Reshaping a minibinder against impA

The surface that the binder covered on protein impA from Acidithiobacillus was a patch of strands and loops, where hydrophobic side chains lay among charged residues and exposed backbone. The binder was a helical protein of 72 residues. Every structure and binding outcome here came from prediction, with nothing measured in the laboratory.

Target sequence: MALDSTTLAKVELTVMQPHPDAPKSALPLFLSKVTAGLPAQVDDTVHDYVDLNDYCLPHPESSFLLRVSGQSMLGAGIHDGDLLVVDRSSKPKSGQVVIAALDGEFTVKRLARQGQAVQLVAENPEYPSIKVRPDQMFMIWGVVTFVVHRL

Starting binder: SKEVERLMDEVMEAADRGDYEKLIEAMEKLAEKLKGEERKYRHLKRTIRMFKALGSFRKSDVESLISELRRN

This is the structural model for those sequences.
């Protein structure tokens, strides 16, 4: 019946929005690759300018941020303490990482859908995947499109 | 149970009109009636919390919620 905390990555509900008067912060994106271990021979031609808010939030009115707690999605590059950009503008599809609610508990998992069968897949072999039972309350809140991981 | 169904209809009516304040009000009334059903109560309260945190809702989310509450 109840899911325990070791089965689900906890999500902390923090709604973050761009400041309404925040200036654009476009940063140069260079053509040259920087290689590890050797100084790059320079092609310092700027290819484009990128504002990270524009890059991460193509649909800002339909997006929000959540903080991850737990390790169940390590294989997807999502670590404890990361911020997730969640986009609600499109219908979730199988194979996408989603924010879901299952019996009132929020979680981040990969969605696997086959017919009417729904599975929430952990990206960590130490965590079980969850087959959603028909008697459980289930909702998908949005698709995770970006992870912000502080080094 | 009949009062629960009436409140679910009230929730859907508010969602159909896009009336956020009426929606939250109806959902809170529904939650009070569902206190004895812990899974439904918890799920509904978390949905309300999410709508409040977002400051908005989508009709399809409300449809999904009501469908889930009726199915169980």
């Amino acid at each position: 019946m109840a899911l325990d905390s070791t089965t689900l990555a906890k999500v902390e509900l923090t709604v973050m929005q761009p400041h309404p008067d925040a200036p654009k912060s476009a940063l140069p994106l260079f053509l040259s690759k920087v290689t590890a271990g050797l100084p790059a021979q320079v092609d310092d031609t700027v290819h484009d300018y990128v504002d990270l808010n524009d890059y991460c939030l193509p649909h800002p009115e339909s997006s929000f941020l959540l903080r991850v707690s737990g390790q169940s999605m390590l294989g997807a590059g999502i670590h404890d303490g990361d911020l997730l950009v969640v986009d609600r503008s499109s219908k979730p599809k199988s194979g996408q990482v989603v924010i879901a609610a299952l019996d009132g508990e929020f979680t981040v998992k990969r969605l696997a859908r086959q017919g009417q069968a729904v599975q929430l897949v952990a990206e960590n072999p130490e965590y079980p995947s969850i087959k959603v039972r028909p008697d459980q309350m289930f909702m998908i809140w949005g698709v995770v499109t970006f992870v912000v991981h502080r080094l | 149970s009949k009062e629960v169904e009436r409140l679910m209809d009230e929730v859907m009516e508010a969602a159909d009109r896009g009336d956020y304040e009426k929606l939250i009000e109806a959902m809170e009334k529904l939650a009070e009636k569902l206190k004895g059903e812990e899974r439904k109560y918890r799920h509904l309260k978390r949905t309300i919390r999410m709508f409040k945190a977002l400051g908005s809702f989508r009709k399809s989310d409300v449809e999904s919620l009501i469908s889930e509450l009726r199915r169980n």

The binder's third helix made most of the contacts. Its Arg39, Arg42 and Arg46 faced the target's acidic Asp103 and Glu105, while Thr47, Met50 and Phe51 gathered around the target's Trp141. The fourth helix reached the target's Arg88 and Met137. Each variant was built on the best design so far, the baseline, and compared with it.

The first variant combined H43Q and E68Q, and the modelled interface improved. In the third helix, Gln43 kept the histidine's hydrogen bond to the backbone of the target's Gly104, though it packed against fewer residues. In the fourth, Gln68 kept the glutamate's bond to the backbone of the target's Phe138 and added packing there. Neutral amides may suit these partly enclosed backbone sites, but neither replacement could be credited alone. Both entered the baseline.

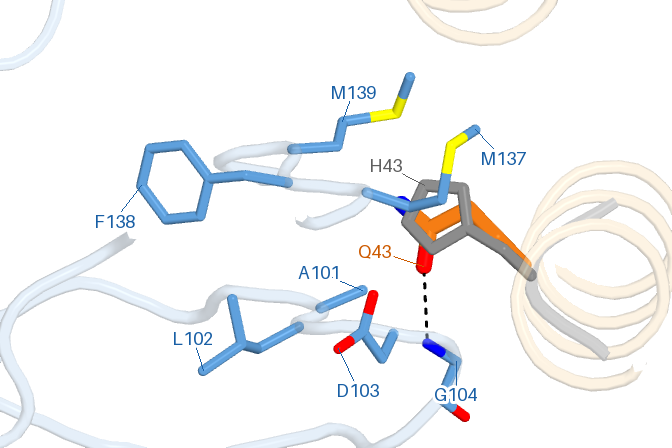
H43Q near the target's Ala101, Gly104 and Met137, with the old side chain gray, the new one orange and target residues blue. In every panel, a dashed line is a polar contact in that particular model; the text counts only contacts that most of the models share.

S56T, in a binder loop, was predicted to be harmless. Neither serine nor threonine made steady contact with the target, so the extra methyl group had little to act on. Ser56 stayed.

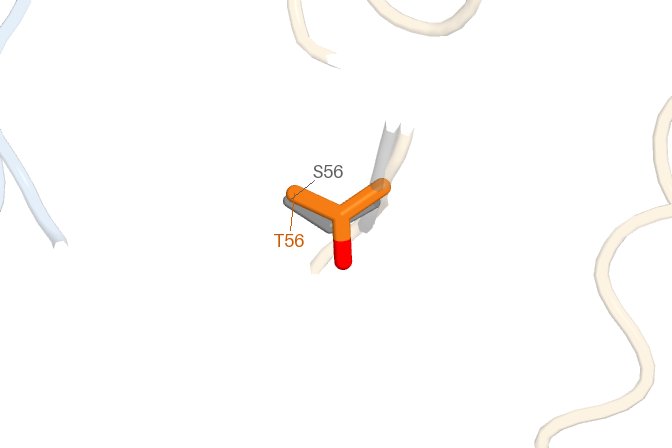
S56T, with no target residue near enough to draw.

R39Y with T47F was predicted to destabilize the complex severely. Arg39 had formed salt bridges with the target's Asp103 and Asp135. Tyrosine hydrogen-bonded to Asp103 and the Met137 backbone but offered no charge, and the binder's Arg42 also lost its polar contacts. Phe47 kept the contact with Trp141 and reached Met139. Lost charge pairing was a plausible cause, as was crowding by the new rings.

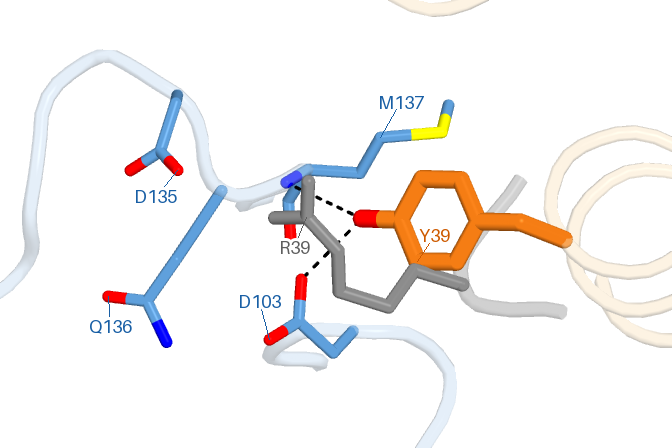
R39Y beside the target's Asp103, Asp135 and Met137.

With F51Y and Q68M, predicted affinity decreased sharply. The binder's Tyr51 still packed against Trp141, but brought a hydroxyl to a hydrophobic contact. Met68 added packing on the target's Met139 while giving up the hydrogen bond to the Phe138 backbone. Either change could have left a polar group without a partner.

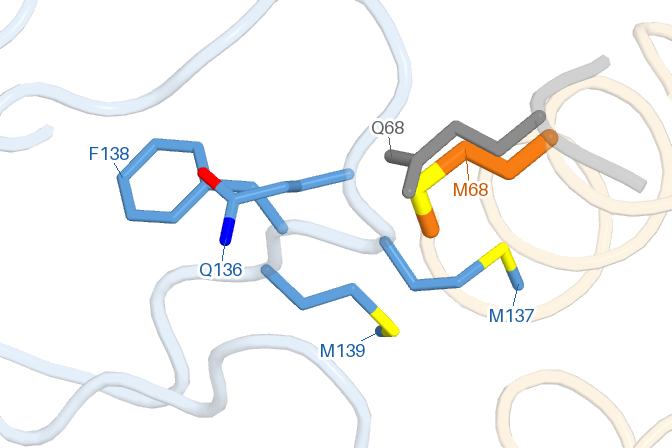
Q68M alongside the target's Met137, Phe138 and Met139.

R58K left predicted affinity about level. From its binder loop, lysine reproduced the arginine's hydrogen bond to the backbone of the target's Arg88, and still placed a positive charge near that positive side chain. The baseline kept arginine.

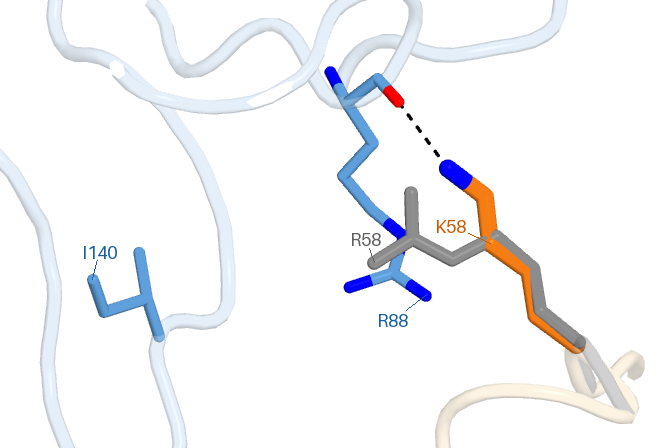
R58K near the target's Arg88 and Ile140.

A53G was also predicted to be neutral, and was not kept. The third-helix alanine had rested against the target's Val15, which glycine only grazed. The binder's Leu54 picked up that contact, perhaps compensating.

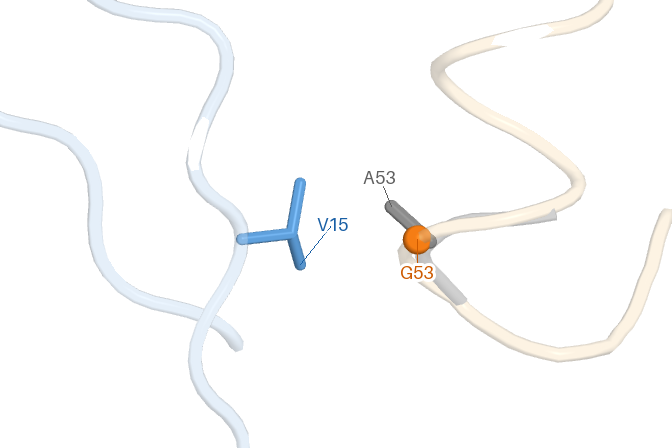
A53G opposite the target's Val15.

Under R39L and R42F, the modelled interface deteriorated badly. Leu39 still touched the target's Asp103 but lost both salt bridges and a hydrogen bond to the Asp135 backbone. Phe42 made only glancing contact, where arginine had bonded to the Asp103 backbone and paired with Glu105. Hydrophobic side chains seemed a poor match for this acidic edge.

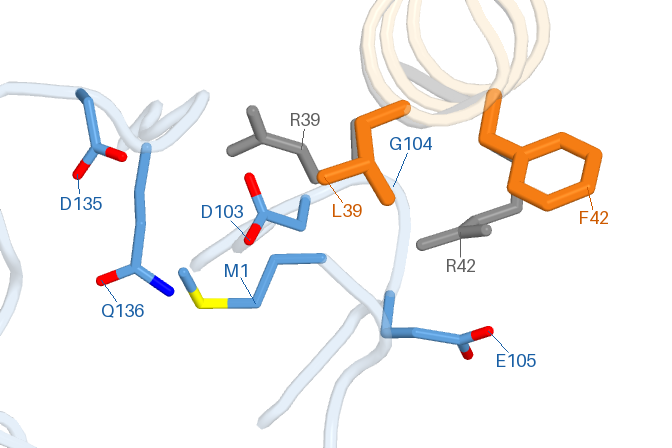
R39L and R42F facing the target's Asp103, Glu105 and Asp135.

Q43M together with F51M made no appreciable difference to the modelled interface. Met43 traded the hydrogen bond to Gly104 for broader packing that took in the target's Ala101, Phe138 and Met139, while Met51 largely withdrew from Trp141. Both may have been tolerated, or a gain may have offset a loss. Neither was carried forward.

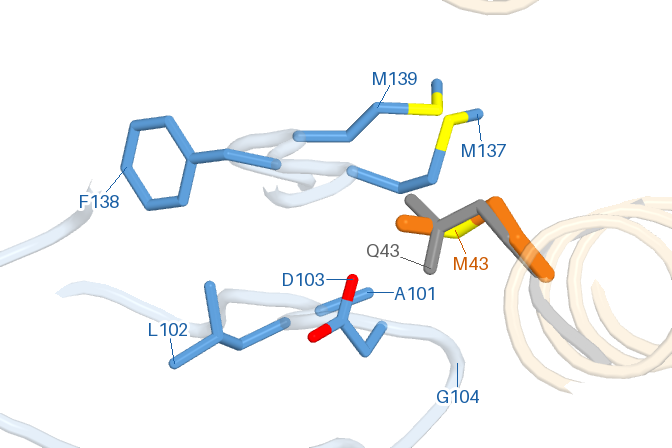
Q43M among the target's Ala101, Gly104, Met137 and Phe138.

R46L was predicted to stabilize the complex. Leucine gave up the arginine's hydrogen bond to the Gly104 backbone but kept its packing on the target's Gly104 and Phe106. Nearby, the binder's Gln43 gained a hydrogen bond to the Ala101 backbone and Lys40 settled against Met137, although Arg42 lost its salt bridge with Glu105. A compact, helix-friendly hydrophobic residue probably suited the Phe106 ring better and let its neighbours seat more closely. Leu46 joined the baseline.

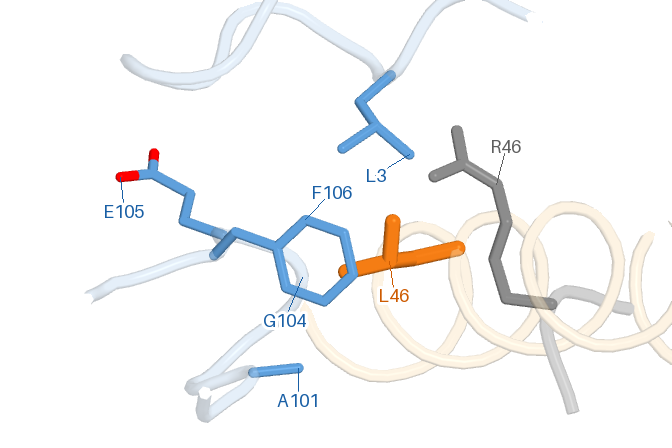
R46L next to the target's Gly104, Glu105 and Phe106.

Q43F with R58D was predicted to be harmful. Phe43 packed more widely, reaching the target's Phe138 and Met139, but could make neither of the glutamine's bonds to the Ala101 and Gly104 backbone. Asp58 exchanged a backbone hydrogen bond for a salt bridge with the target's Arg88. The ring looked the likelier culprit, though this variant alone could not show it.

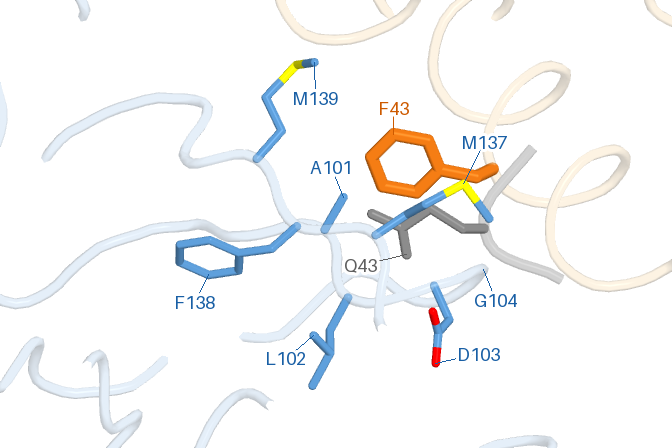
Q43F near the target's Ala101, Gly104, Phe138 and Met139.

K22R brought no real change in predicted affinity. This second-helix position had no steady target contact with either side chain, and the baseline retained lysine.

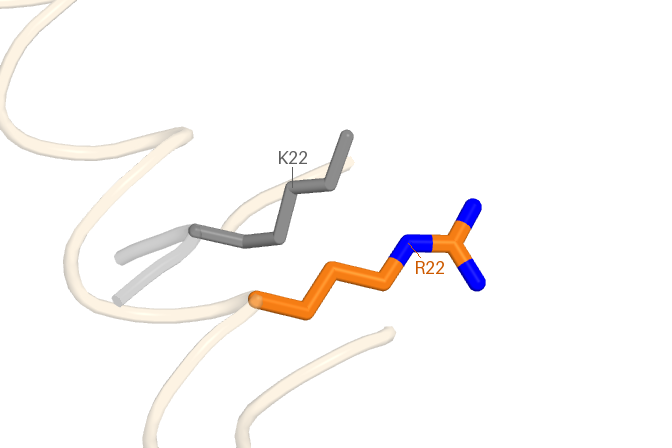
K22R, too far from the target for any of its residues to appear.

R42A was predicted to be harmless. In this baseline Arg42 only brushed the target around Asp103 and Glu105, so trimming it to alanine removed little. That hinted that Arg39 was the more important of the two arginines, although the earlier double replacement had used a different baseline. Arg42 remained.

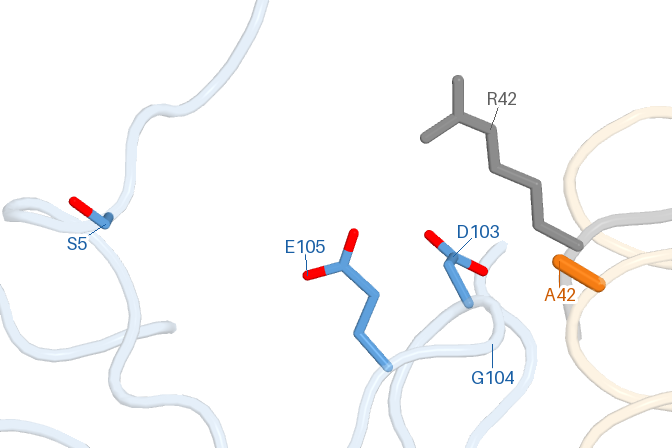
R42A across from the target's Asp103, Gly104 and Glu105.

With Q43Y, predicted affinity decreased steeply. Tyrosine touched more of the target and hydrogen-bonded to the Met139 backbone, yet the bonds to Ala101 and Gly104 vanished, as did packing of the binder's Lys40 on Met137 and Leu54 on Trp141. Since flexible methionine had been tolerated in an earlier pair, the rigid ring's bulk probably mattered beyond the lost bonds.

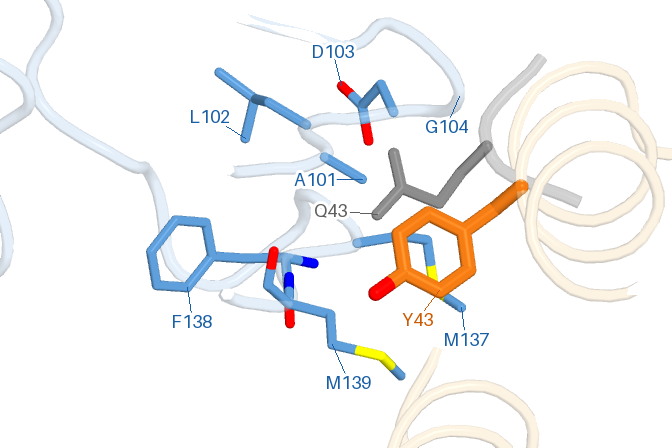
Q43Y surrounded by the target's Ala101, Asp103, Met137 and Met139.

Q43N and D61I together were predicted to be very harmful. The shorter Asn43 still bonded to Gly104 but no longer reached Ala101. In the fourth helix, Ile61 gained packing on the target's Trp141 at the price of the aspartate's salt bridge with Arg88. The binder's Arg39 also lost its bridge to Asp103. The blame could not be divided between the two replacements.

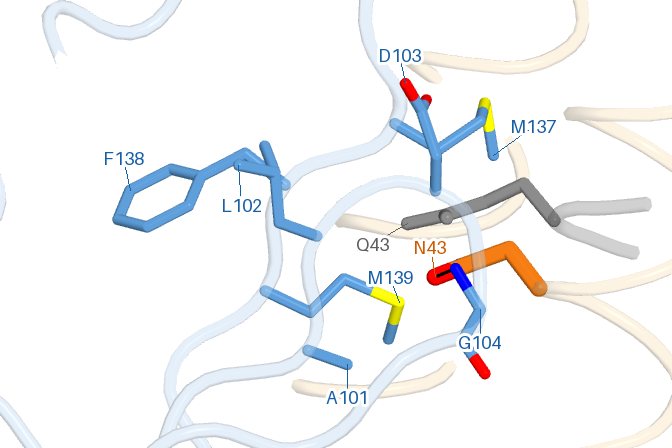
Q43N near the target's Ala101, Gly104 and Met137.

R49K left the modelled interface about as good as before. Neither side chain held a steady target contact from this third-helix position, and the charge was preserved. The baseline did not change.

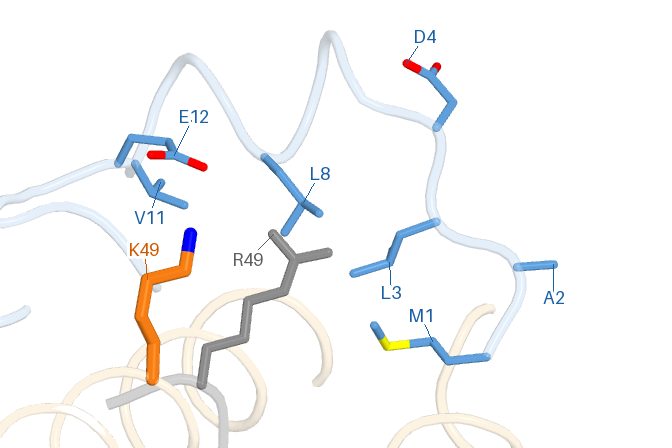
R49K with the target's Leu3, Asp4, Leu8 and Glu12.

R58D on its own was predicted to be neutral. Aspartate formed a salt bridge with the target's Arg88 in place of the arginine's packing and backbone hydrogen bond, apparently an even trade, and it was not adopted. This pointed to Q43F as the source of the harm when the two were combined.

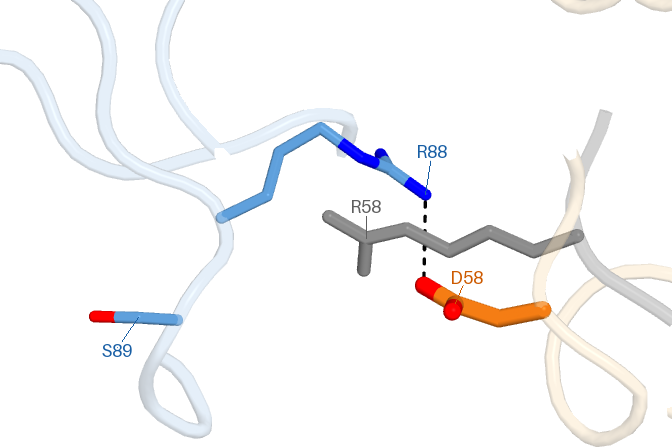
R58D beside the target's Arg88 and Ser89.

The best design carried H43Q, R46L and E68Q. It was predicted to bind far better than the start, and its interface was modelled with confidence.

Final binder: SKEVERLMDEVMEAADRGDYEKLIEAMEKLAEKLKGEERKYRQLKLTIRMFKALGSFRKSDVESLISQLRRN

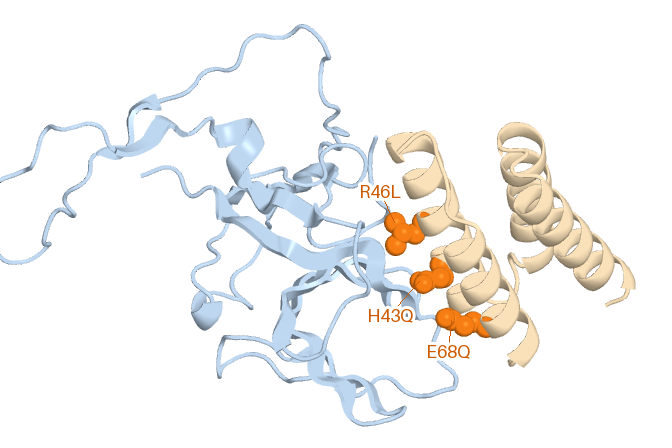
The final complex, with the target pale blue, the binder pale orange and the side chains that differ from the start as orange spheres.

Overall, the predictions favored a hydrophobic centre bordered by well-placed polar groups. The binder's Leu46 covered the target's Phe106, while Thr47, Met50, Phe51 and Leu54 met Trp141. Glutamine suited position 43, reaching the Ala101 and Gly104 backbone, and position 68, bonding to the Phe138 backbone. The models also favored keeping Arg39 against Asp103 and Asp135, and Asp61 against Arg88, though the evidence for these and for Gln68 came only from paired replacements. Binder positions 22, 42, 49, 53, 56 and 58 tolerated the changes tried on them singly. The predictions argued against aromatic rings at position 43 and, less directly, against giving up the salt bridges at 39 and 61 or the hydrogen bond at 68 for extra packing.